# Varying a nanobody against a DUF2693 domain-containing protein

The target is a DUF2693 domain-containing protein. The nanobody's site on it spans helices and a neighboring strand, mixing charged side chains with hydrophobic patches. All structures and binding outcomes here are computed, and none comes from an experiment.

Target sequence: MSKQILTDKETKHFLMKAFGCTQQFVWQALTFRRDSETARRIRVLALKRGGKLVDGYVPKCETTHEEVEKTMTQTFGPRVKLVVDKETGDVSVYVDGQLKDSYKNITVPDLMQLQGEVQLMAAAL

Starting nanobody: QLQLVESGGGLVQAGGSMRLSCAASRNIDGYRMGWHRQAPGKQRELVAKILIRLTSYADSVKGRFTISRDNTKNTVYLQMNSLKVEDTAVYYCAAFDYATNSEYWGQGTQVTVSS

Modelled complex:
Amino acid sequence: MSKQILTDKETKHFLMKAFGCTQQFVWQALTFRRDSETARRIRVLALKRGGKLVDGYVPKCETTHEEVEKTMTQTFGPRVKLVVDKETGDVSVYVDGQLKDSYKNITVPDLMQLQGEVQLMAAAL
Amino acid sequence: QLQLVESGGGLVQAGGSMRLSCAASRNIDGYRMGWHRQAPGKQRELVAKILIRLTSYADSVKGRFTISRDNTKNTVYLQMNSLKVEDTAVYYCAAFDYATNSEYWGQGTQVTVSS
């Protein structure tokens, strides 16, 4: 069974319009037969609109704590991680080992939202 | 290639308000969008950013500036209230894609705040 994101007809038509692409391109994106920036964005948007990822690896969120550094690290598969400084509330977001974003003094609700948003992006990779 | 075009800049009196717009050439859902600014003789600095719903602001603009996005129009906004002379800068729209390490920048729009 091949990895894919299941959506309804309305979502597929929306994706075609949103990205200015063909039905075949949307199908290629949703079945992971195409790995371009546009295809990954189609997958992200499909998942946000209720698409269901089936028959594939879903990046596991793994959490570790460092007592000496007072940090919490969360990985979302091999490419994405968050590092939280527990004393300051600062969060660093890494993709492929590169710092791509940061948040200062994050609140717990905002951290939970960031975690969900990062999980969704990692699943579309 | 994502293209970003800023608009809405200009001259405004201190204490006034202004809204900047950033039109994207394609869907911006999933990009981390942001506004940066560069004042004369200074380094470019992040002003505001928005992932999906999560926003973050530079301390110097908290409470005065609001970032928002309208994904149906592929547009990001920066509402600037209680403007100060120190806010004078070229404002740039930026998009960052975590998954591809890609970043895209607009051409910038000048905001000038007069006393």

Residues are numbered sequentially along each chain, not by an antibody scheme. Of the starting binder's three loops, CDR1 faces target Glu37, Arg41 and Lys48, CDR2 covers target Tyr103 and Glu117, and CDR3 reaches target Lys100, Asp101 and Met121. Each round makes one mutation in the parent, the best design so far.

## Round 1: Asn101→Met

Asn101→Met in CDR3 is predicted to impair binding. Asparagine lies against target Lys100 and hydrogen-bonds to it, whereas the methionine variant cannot be placed reliably. The polar amide may be what matters, and the parent keeps it.

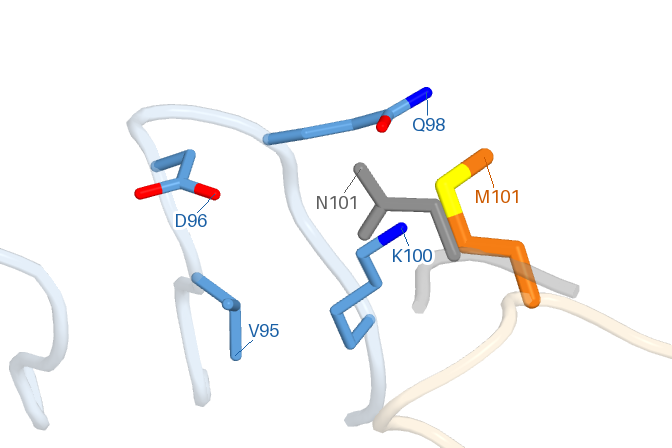
Asn101→Met, with the old side chain gray, the new one orange, and target Val95, Asp96, Gln98 and Lys100 blue. Throughout, dashed lines are the polar contacts of just the one model drawn; the discussion ignores those that don't recur across predictions.

## Round 2: Tyr31→Leu

With Tyr31→Leu in CDR1, computed binding goes up sharply, and this variant becomes the parent. Tyrosine hydrogen-bonds to target Glu37 and Arg41; leucine gives up those bonds but still rests against Arg41. Elsewhere, binder Ile52 gains contact with target Leu120, and binder Ala99 with target Arg40. The smaller side chain may let the loops settle better, outweighing hydrogen bonds that must compete with water.

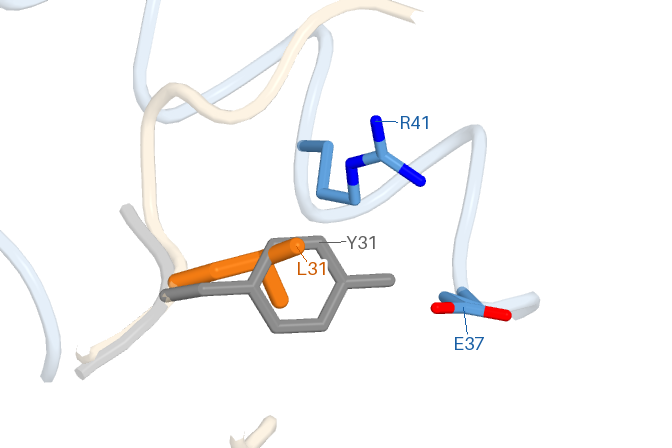
Tyr31→Leu beside target Glu37 and Arg41.

## Round 3: Ser56→Asp

Ser56→Asp in CDR2 is predicted to be neutral. Both residues sit against target Tyr103, and the added charge finds no partner. Serine stays.

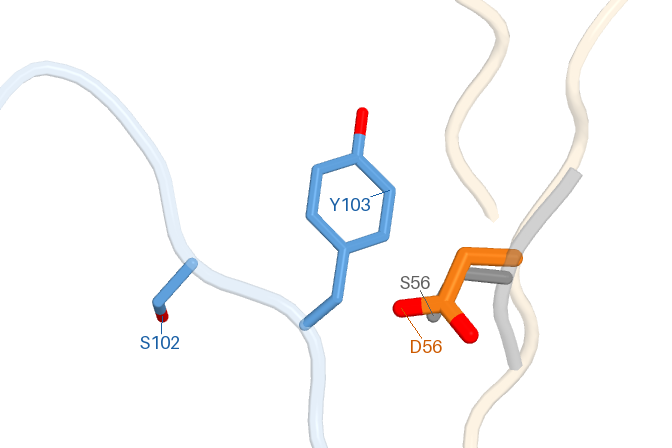
Ser56→Asp with target Ser102 and Tyr103.

## Round 4: Leu51→Gln

Leu51→Gln in CDR2 scores far below the parent. Leucine contacts target Met121, while glutamine only grazes it and target Tyr103, Leu114 and Glu117. The binder shifts, and its Ile52 loses a backbone hydrogen bond to target Glu117. An amide probably suits this largely hydrophobic patch poorly.

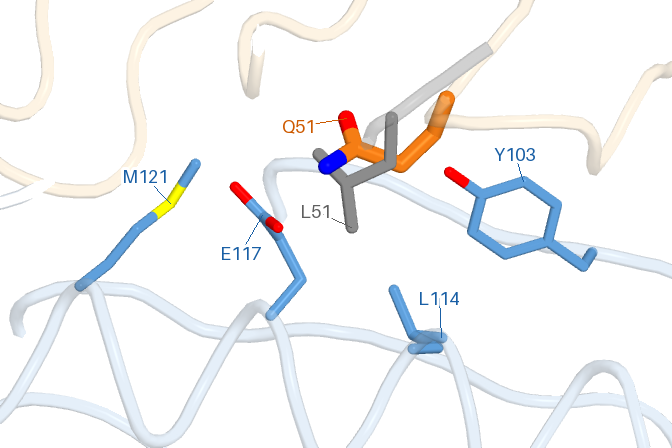
Leu51→Gln among target Tyr103, Leu114, Glu117 and Met121.

## Round 5: Leu54→Asn

Leu54→Asn in CDR2 is strongly disfavored by the calculation. Leucine nestles among target Tyr103, Asp110, Gln113 and Leu114, its backbone bonded to target Glu117. With asparagine the binder sits differently, hydrogen-bonding to the backbone of target Lys104 and Asn105. These polar contacts apparently cannot replace leucine's hydrophobic fit.

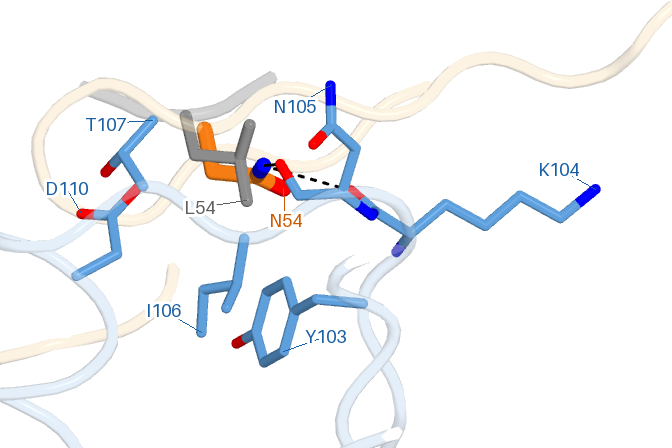
Leu54→Asn near target Tyr103, Lys104, Asn105 and Asp110, with the parent laid onto the new pose.

## Round 6: Asp29→Gly

Asp29→Gly in CDR1 is predicted to be highly deleterious. Aspartate touches target Leu45 and forms a salt bridge with target Lys48; the glycine variant has no dependable placement. Both the lost charge and a more flexible loop could contribute.

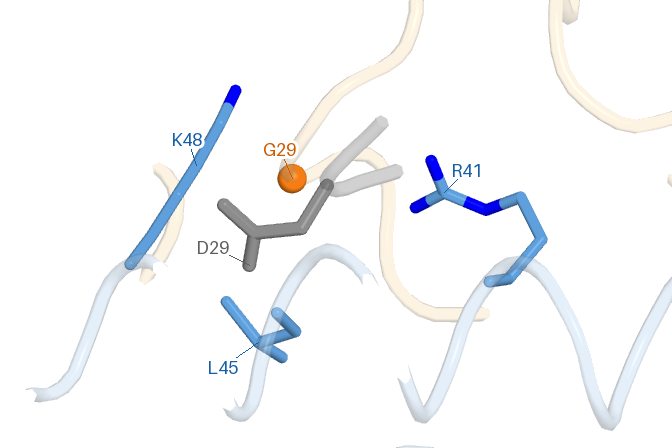
Asp29→Gly with target Arg41, Leu45 and Lys48.

## Round 7: Glu103→Asp

Glu103→Asp in CDR3 leaves computed binding about level, so the parent stands. Glutamate has no consistent partner, while aspartate forms a salt bridge with target Lys100, and the backbone of binder Ala99 bonds to target Arg79. However, hydrogen bonds from binder Asn101 to target Lys100 and binder Tyr104 to target Glu37 disappear. Gains and losses seem to cancel.

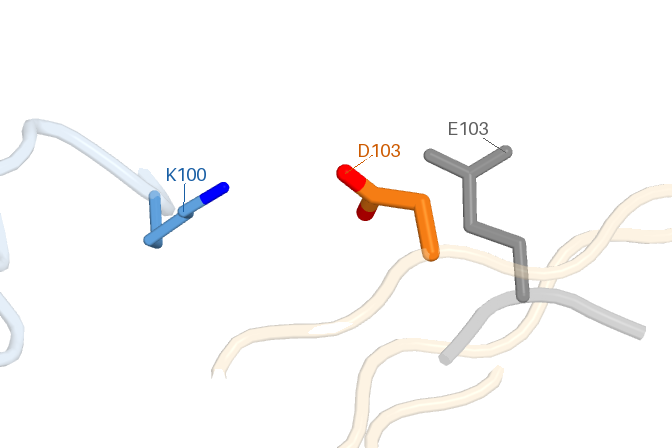
Glu103→Asp beside target Lys100.

## Round 8: Ile52→Asn

Ile52→Asn in CDR2 scores below the parent. Isoleucine contacts target Lys48, Glu117 and Leu120, whereas asparagine retains only Glu117, to which it hydrogen-bonds. Binder Arg53 and Leu54 also lose their backbone bonds to that glutamate. New CDR3 contacts appear insufficient to offset the loosened CDR2.

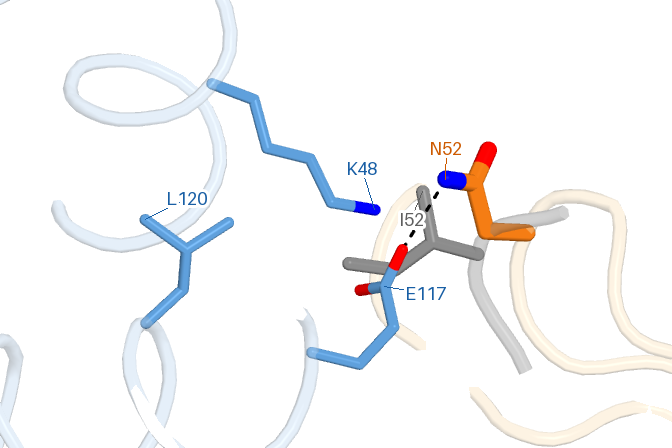
Ile52→Asn with target Lys48, Glu117 and Leu120.

## Round 9: Asp29→Glu

With Asp29→Glu, computed binding goes down steeply. The longer side chain still touches target Leu45, but its salt bridge moves from target Lys48 to target Arg49. In CDR2, contacts with target Leu120 and Met121 are lost, as is binder Ile52's backbone bond to target Glu117. Together with round 6, this suggests that length matters here as well as charge.

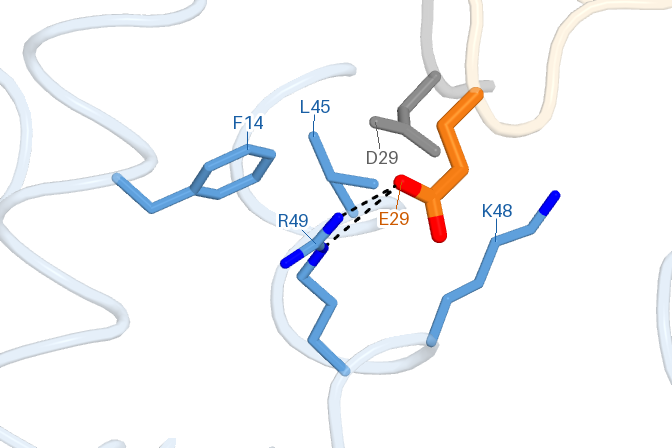
Asp29→Glu among target Phe14, Leu45, Lys48 and Arg49.

## Round 10: Tyr98→Gln

Tyr98→Gln in CDR3 is predicted to impair binding severely. Tyrosine lies against target Val95, Lys100 and Met121 and hydrogen-bonds to target Asp101. The variant yields no trustworthy arrangement, perhaps because glutamine offers hydrogen bonding without a broad ring.

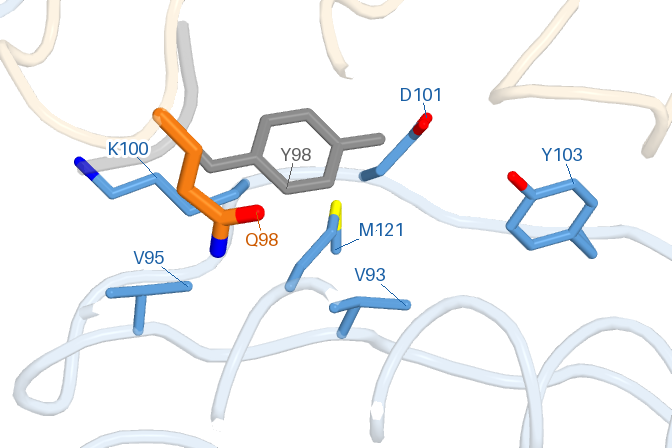
Tyr98→Gln laid onto the parent's pose, near target Val95, Lys100, Asp101 and Met121.

## Round 11: Ile28→Trp

Ile28→Trp in CDR1 is heavily disfavored by the calculation. Isoleucine only brushes target Arg41, and the variant's placement is uncertain. The contacts do not explain the result, though the bulky indole might distort the loop.

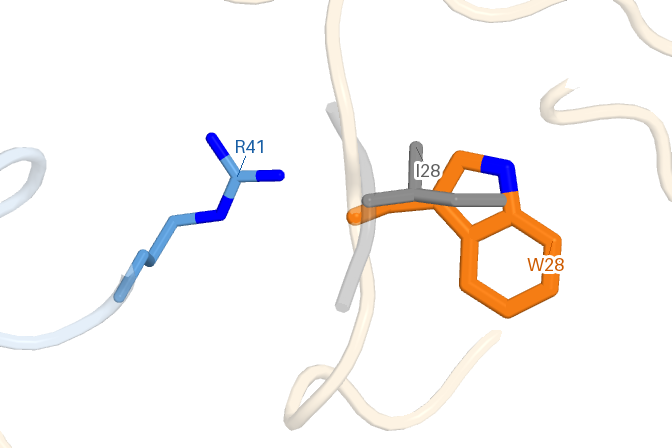
Ile28→Trp beside target Arg41.

## Round 12: Lys49→Arg

Lys49→Arg in CDR2 scores far below the parent. Lysine forms a salt bridge with target Asp101, lies along target Tyr103 and hydrogen-bonds to the backbone of target Ser102. Arginine preserves the charge, yet the variant cannot be positioned with confidence. Its broader tip may not fit this arrangement.

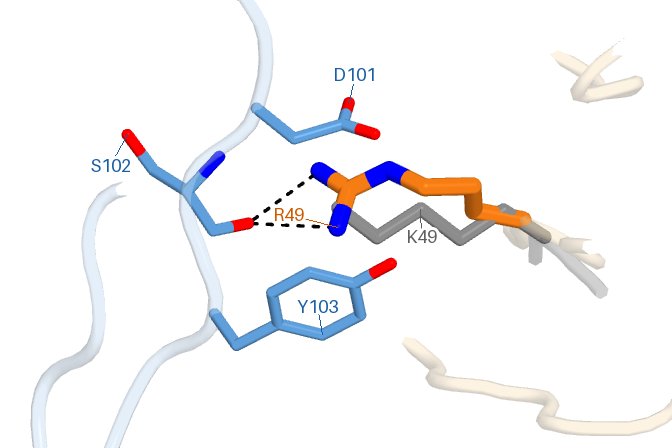
Lys49→Arg with target Asp101, Ser102 and Tyr103.

## Round 13: Lys49→Gly

Lys49→Gly is predicted to be strongly deleterious. Glycine makes no lasting contact with the target, although binder Arg32 comes to rest against target Asp101. With both a larger cation and no side chain disfavored, this position seems to need lysine's combination of shape and charge.

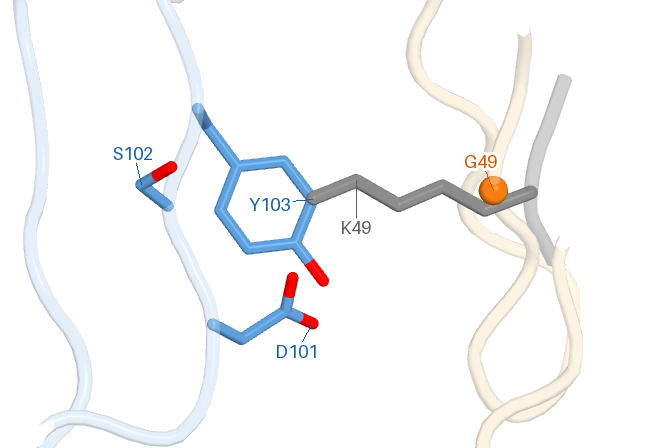
Lys49→Gly facing target Asp101, Ser102 and Tyr103.

## Round 14: Gly30→Phe

Gly30→Phe in CDR1 is predicted to improve binding, and it joins Leu31 in the new parent. Glycine scarcely reaches target Val44, while the ring lies against target Gly50, Gly51, Lys52 and Leu120. The binder shifts: its Arg32 bonds to the backbone of target Lys100, and its Ile52 reaches target Met121. Binder Asn27 loses its contacts with target Phe19 and Arg41, but binder Arg26 escapes the like charge of Arg41. The benefit plausibly comes from newly buried surface and this resettling.

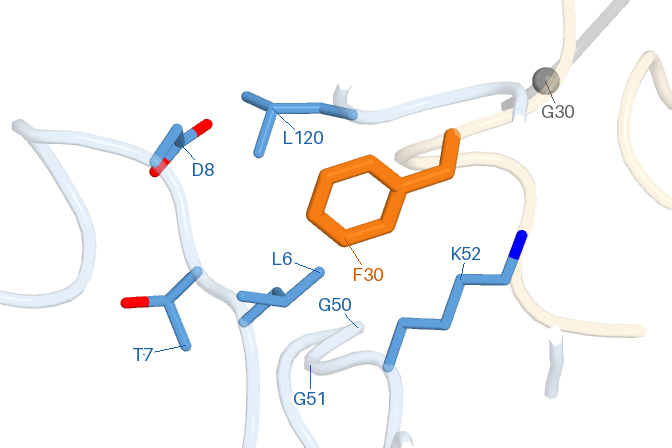
Gly30→Phe with target Gly50, Gly51, Lys52 and Leu120.

## Round 15: Leu54→His

After Leu54→His, computed binding goes down. Histidine keeps contact with target Tyr103 and Gln113 and the backbone bond to target Glu117, but loses target Asp110 and Leu114. The backbone bond between binder Ala99 and target Met121 also goes. As with asparagine, a more polar residue seems to fit less well than leucine.

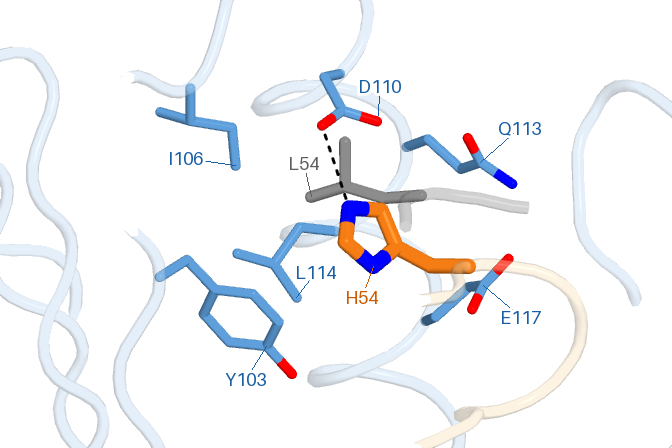
Leu54→His among target Tyr103, Asp110, Gln113, Leu114 and Glu117.

## Round 16: Ile52→Lys

Ile52→Lys is predicted to impair binding greatly. Isoleucine now contacts target Glu117, Leu120 and Met121; lysine touches only Glu117, without a salt bridge. The binder moves, and its Phe30 leaves target Gly50 and Gly51. A nearby opposite charge is apparently no substitute for hydrophobic fit.

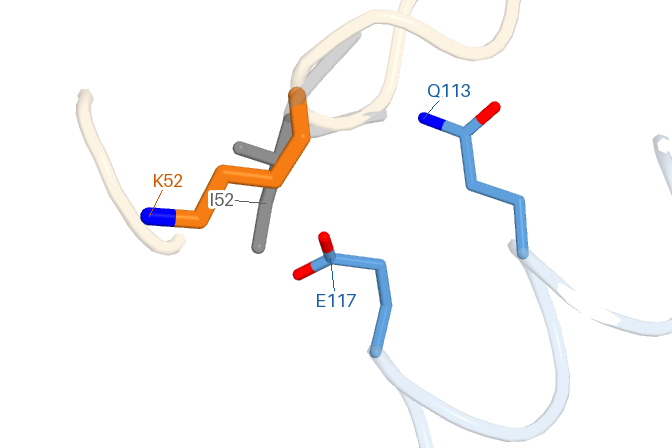
Ile52→Lys near target Gln113 and Glu117, with the parent laid onto the new pose.

## Round 17: Ile52→Leu

Ile52→Leu scores far below the parent. No reliable arrangement emerges to show whether the contacts with target Glu117, Leu120 and Met121 survive. Leucine is similarly hydrophobic, so isoleucine's branching next to the backbone may be important, a feature that asparagine and lysine also lack.

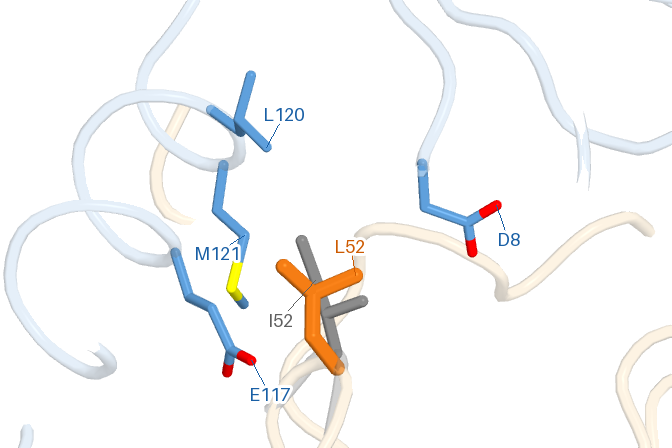
Ile52→Leu laid onto the parent's pose, near target Glu117, Leu120 and Met121.

## Round 18: Tyr98→Arg

Tyr98→Arg is strongly disfavored by the calculation. In this parent, tyrosine sits among target Val80, Val93, Val95 and Met121 while bonding to target Asp101. The variant's position is unresolved. Like glutamine, arginine is probably too polar and flexible for this hydrophobic patch.

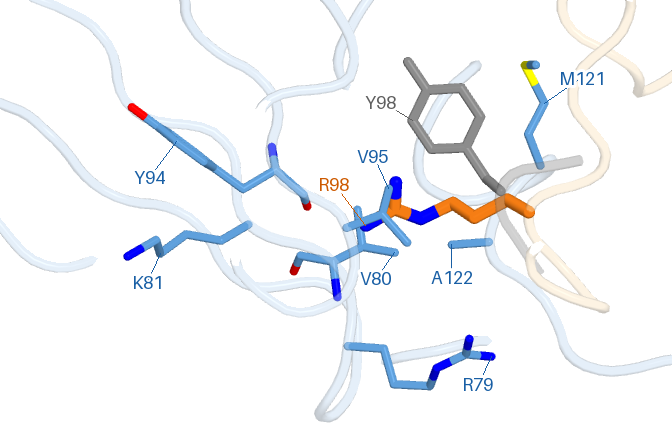
Tyr98→Arg laid onto the parent's pose, near target Arg79, Val80, Val95 and Met121.

## Round 19: Phe30→Leu

Phe30→Leu is predicted to be neutral, and phenylalanine stays. Leucine contacts target Val44 instead of the ring's partners. Binder Ala99 trades its backbone bond with target Met121 for contact with target Ala124, and binder Asn101 bonds to target Lys100. Either hydrophobic residue seems to serve, through different contacts.

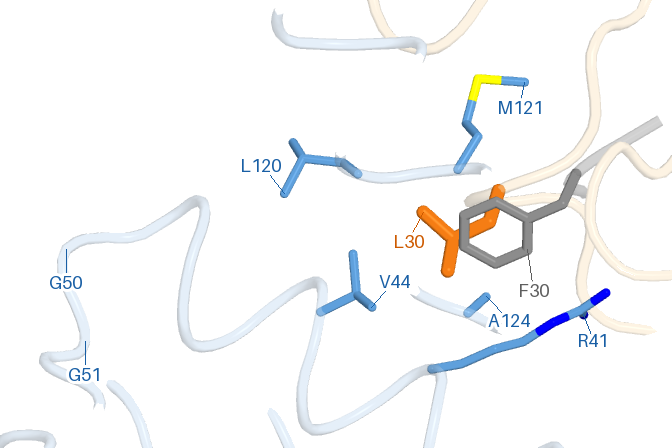
Phe30→Leu with target Val44, Gly50, Gly51 and Leu120.

## The resulting design

The best design is the round 14 variant, carrying Tyr31→Leu and Gly30→Phe. It scores far above the start, and its interface is predicted with moderate confidence.

Final nanobody: QLQLVESGGGLVQAGGSMRLSCAASRNIDFLRMGWHRQAPGKQRELVAKILIRLTSYADSVKGRFTISRDNTKNTVYLQMNSLKVEDTAVYYCAAFDYATNSEYWGQGTQVTVSS

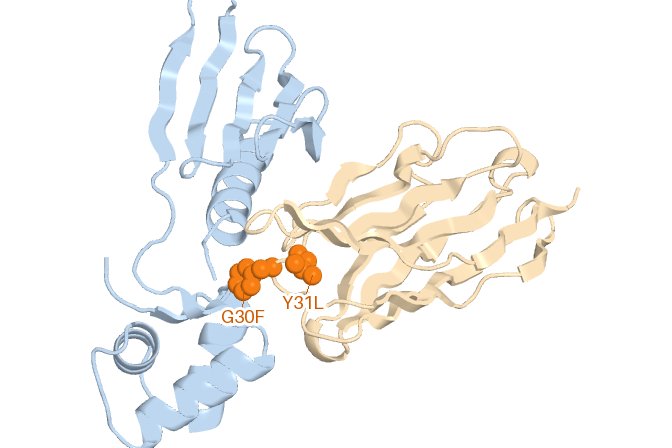
The whole complex, with the target pale blue, the binder pale orange, and binder Phe30 and Leu31 as orange spheres.

## What this target wants from a binder

The predictions favor closely fitted hydrophobic side chains along the target helix bearing Leu114, Leu120 and Met121. Binder Leu51, Ile52 and Leu54 supply them, while the CDR2 backbone bonds to target Glu117. Beside these, the calculation prefers lysine at binder position 49, paired with target Asp101, and tyrosine at 98, which bonds to the same aspartate and covers the target's valine patch.

In CDR1, it favors leucine over tyrosine at 31 and phenylalanine or leucine at 30. Binder Asp29, Ile28 and Asn101 outscore their replacements, though those comparisons precede the shift in round 14. Aspartate at binder position 56 or 103 makes little predicted difference.

The predictions argue against polar or charged replacements at binder positions 51, 52, 54 and 98. They also caution against assuming that similar residues are interchangeable: Asp29→Glu, Lys49→Arg and Ile52→Leu each lower computed binding sharply.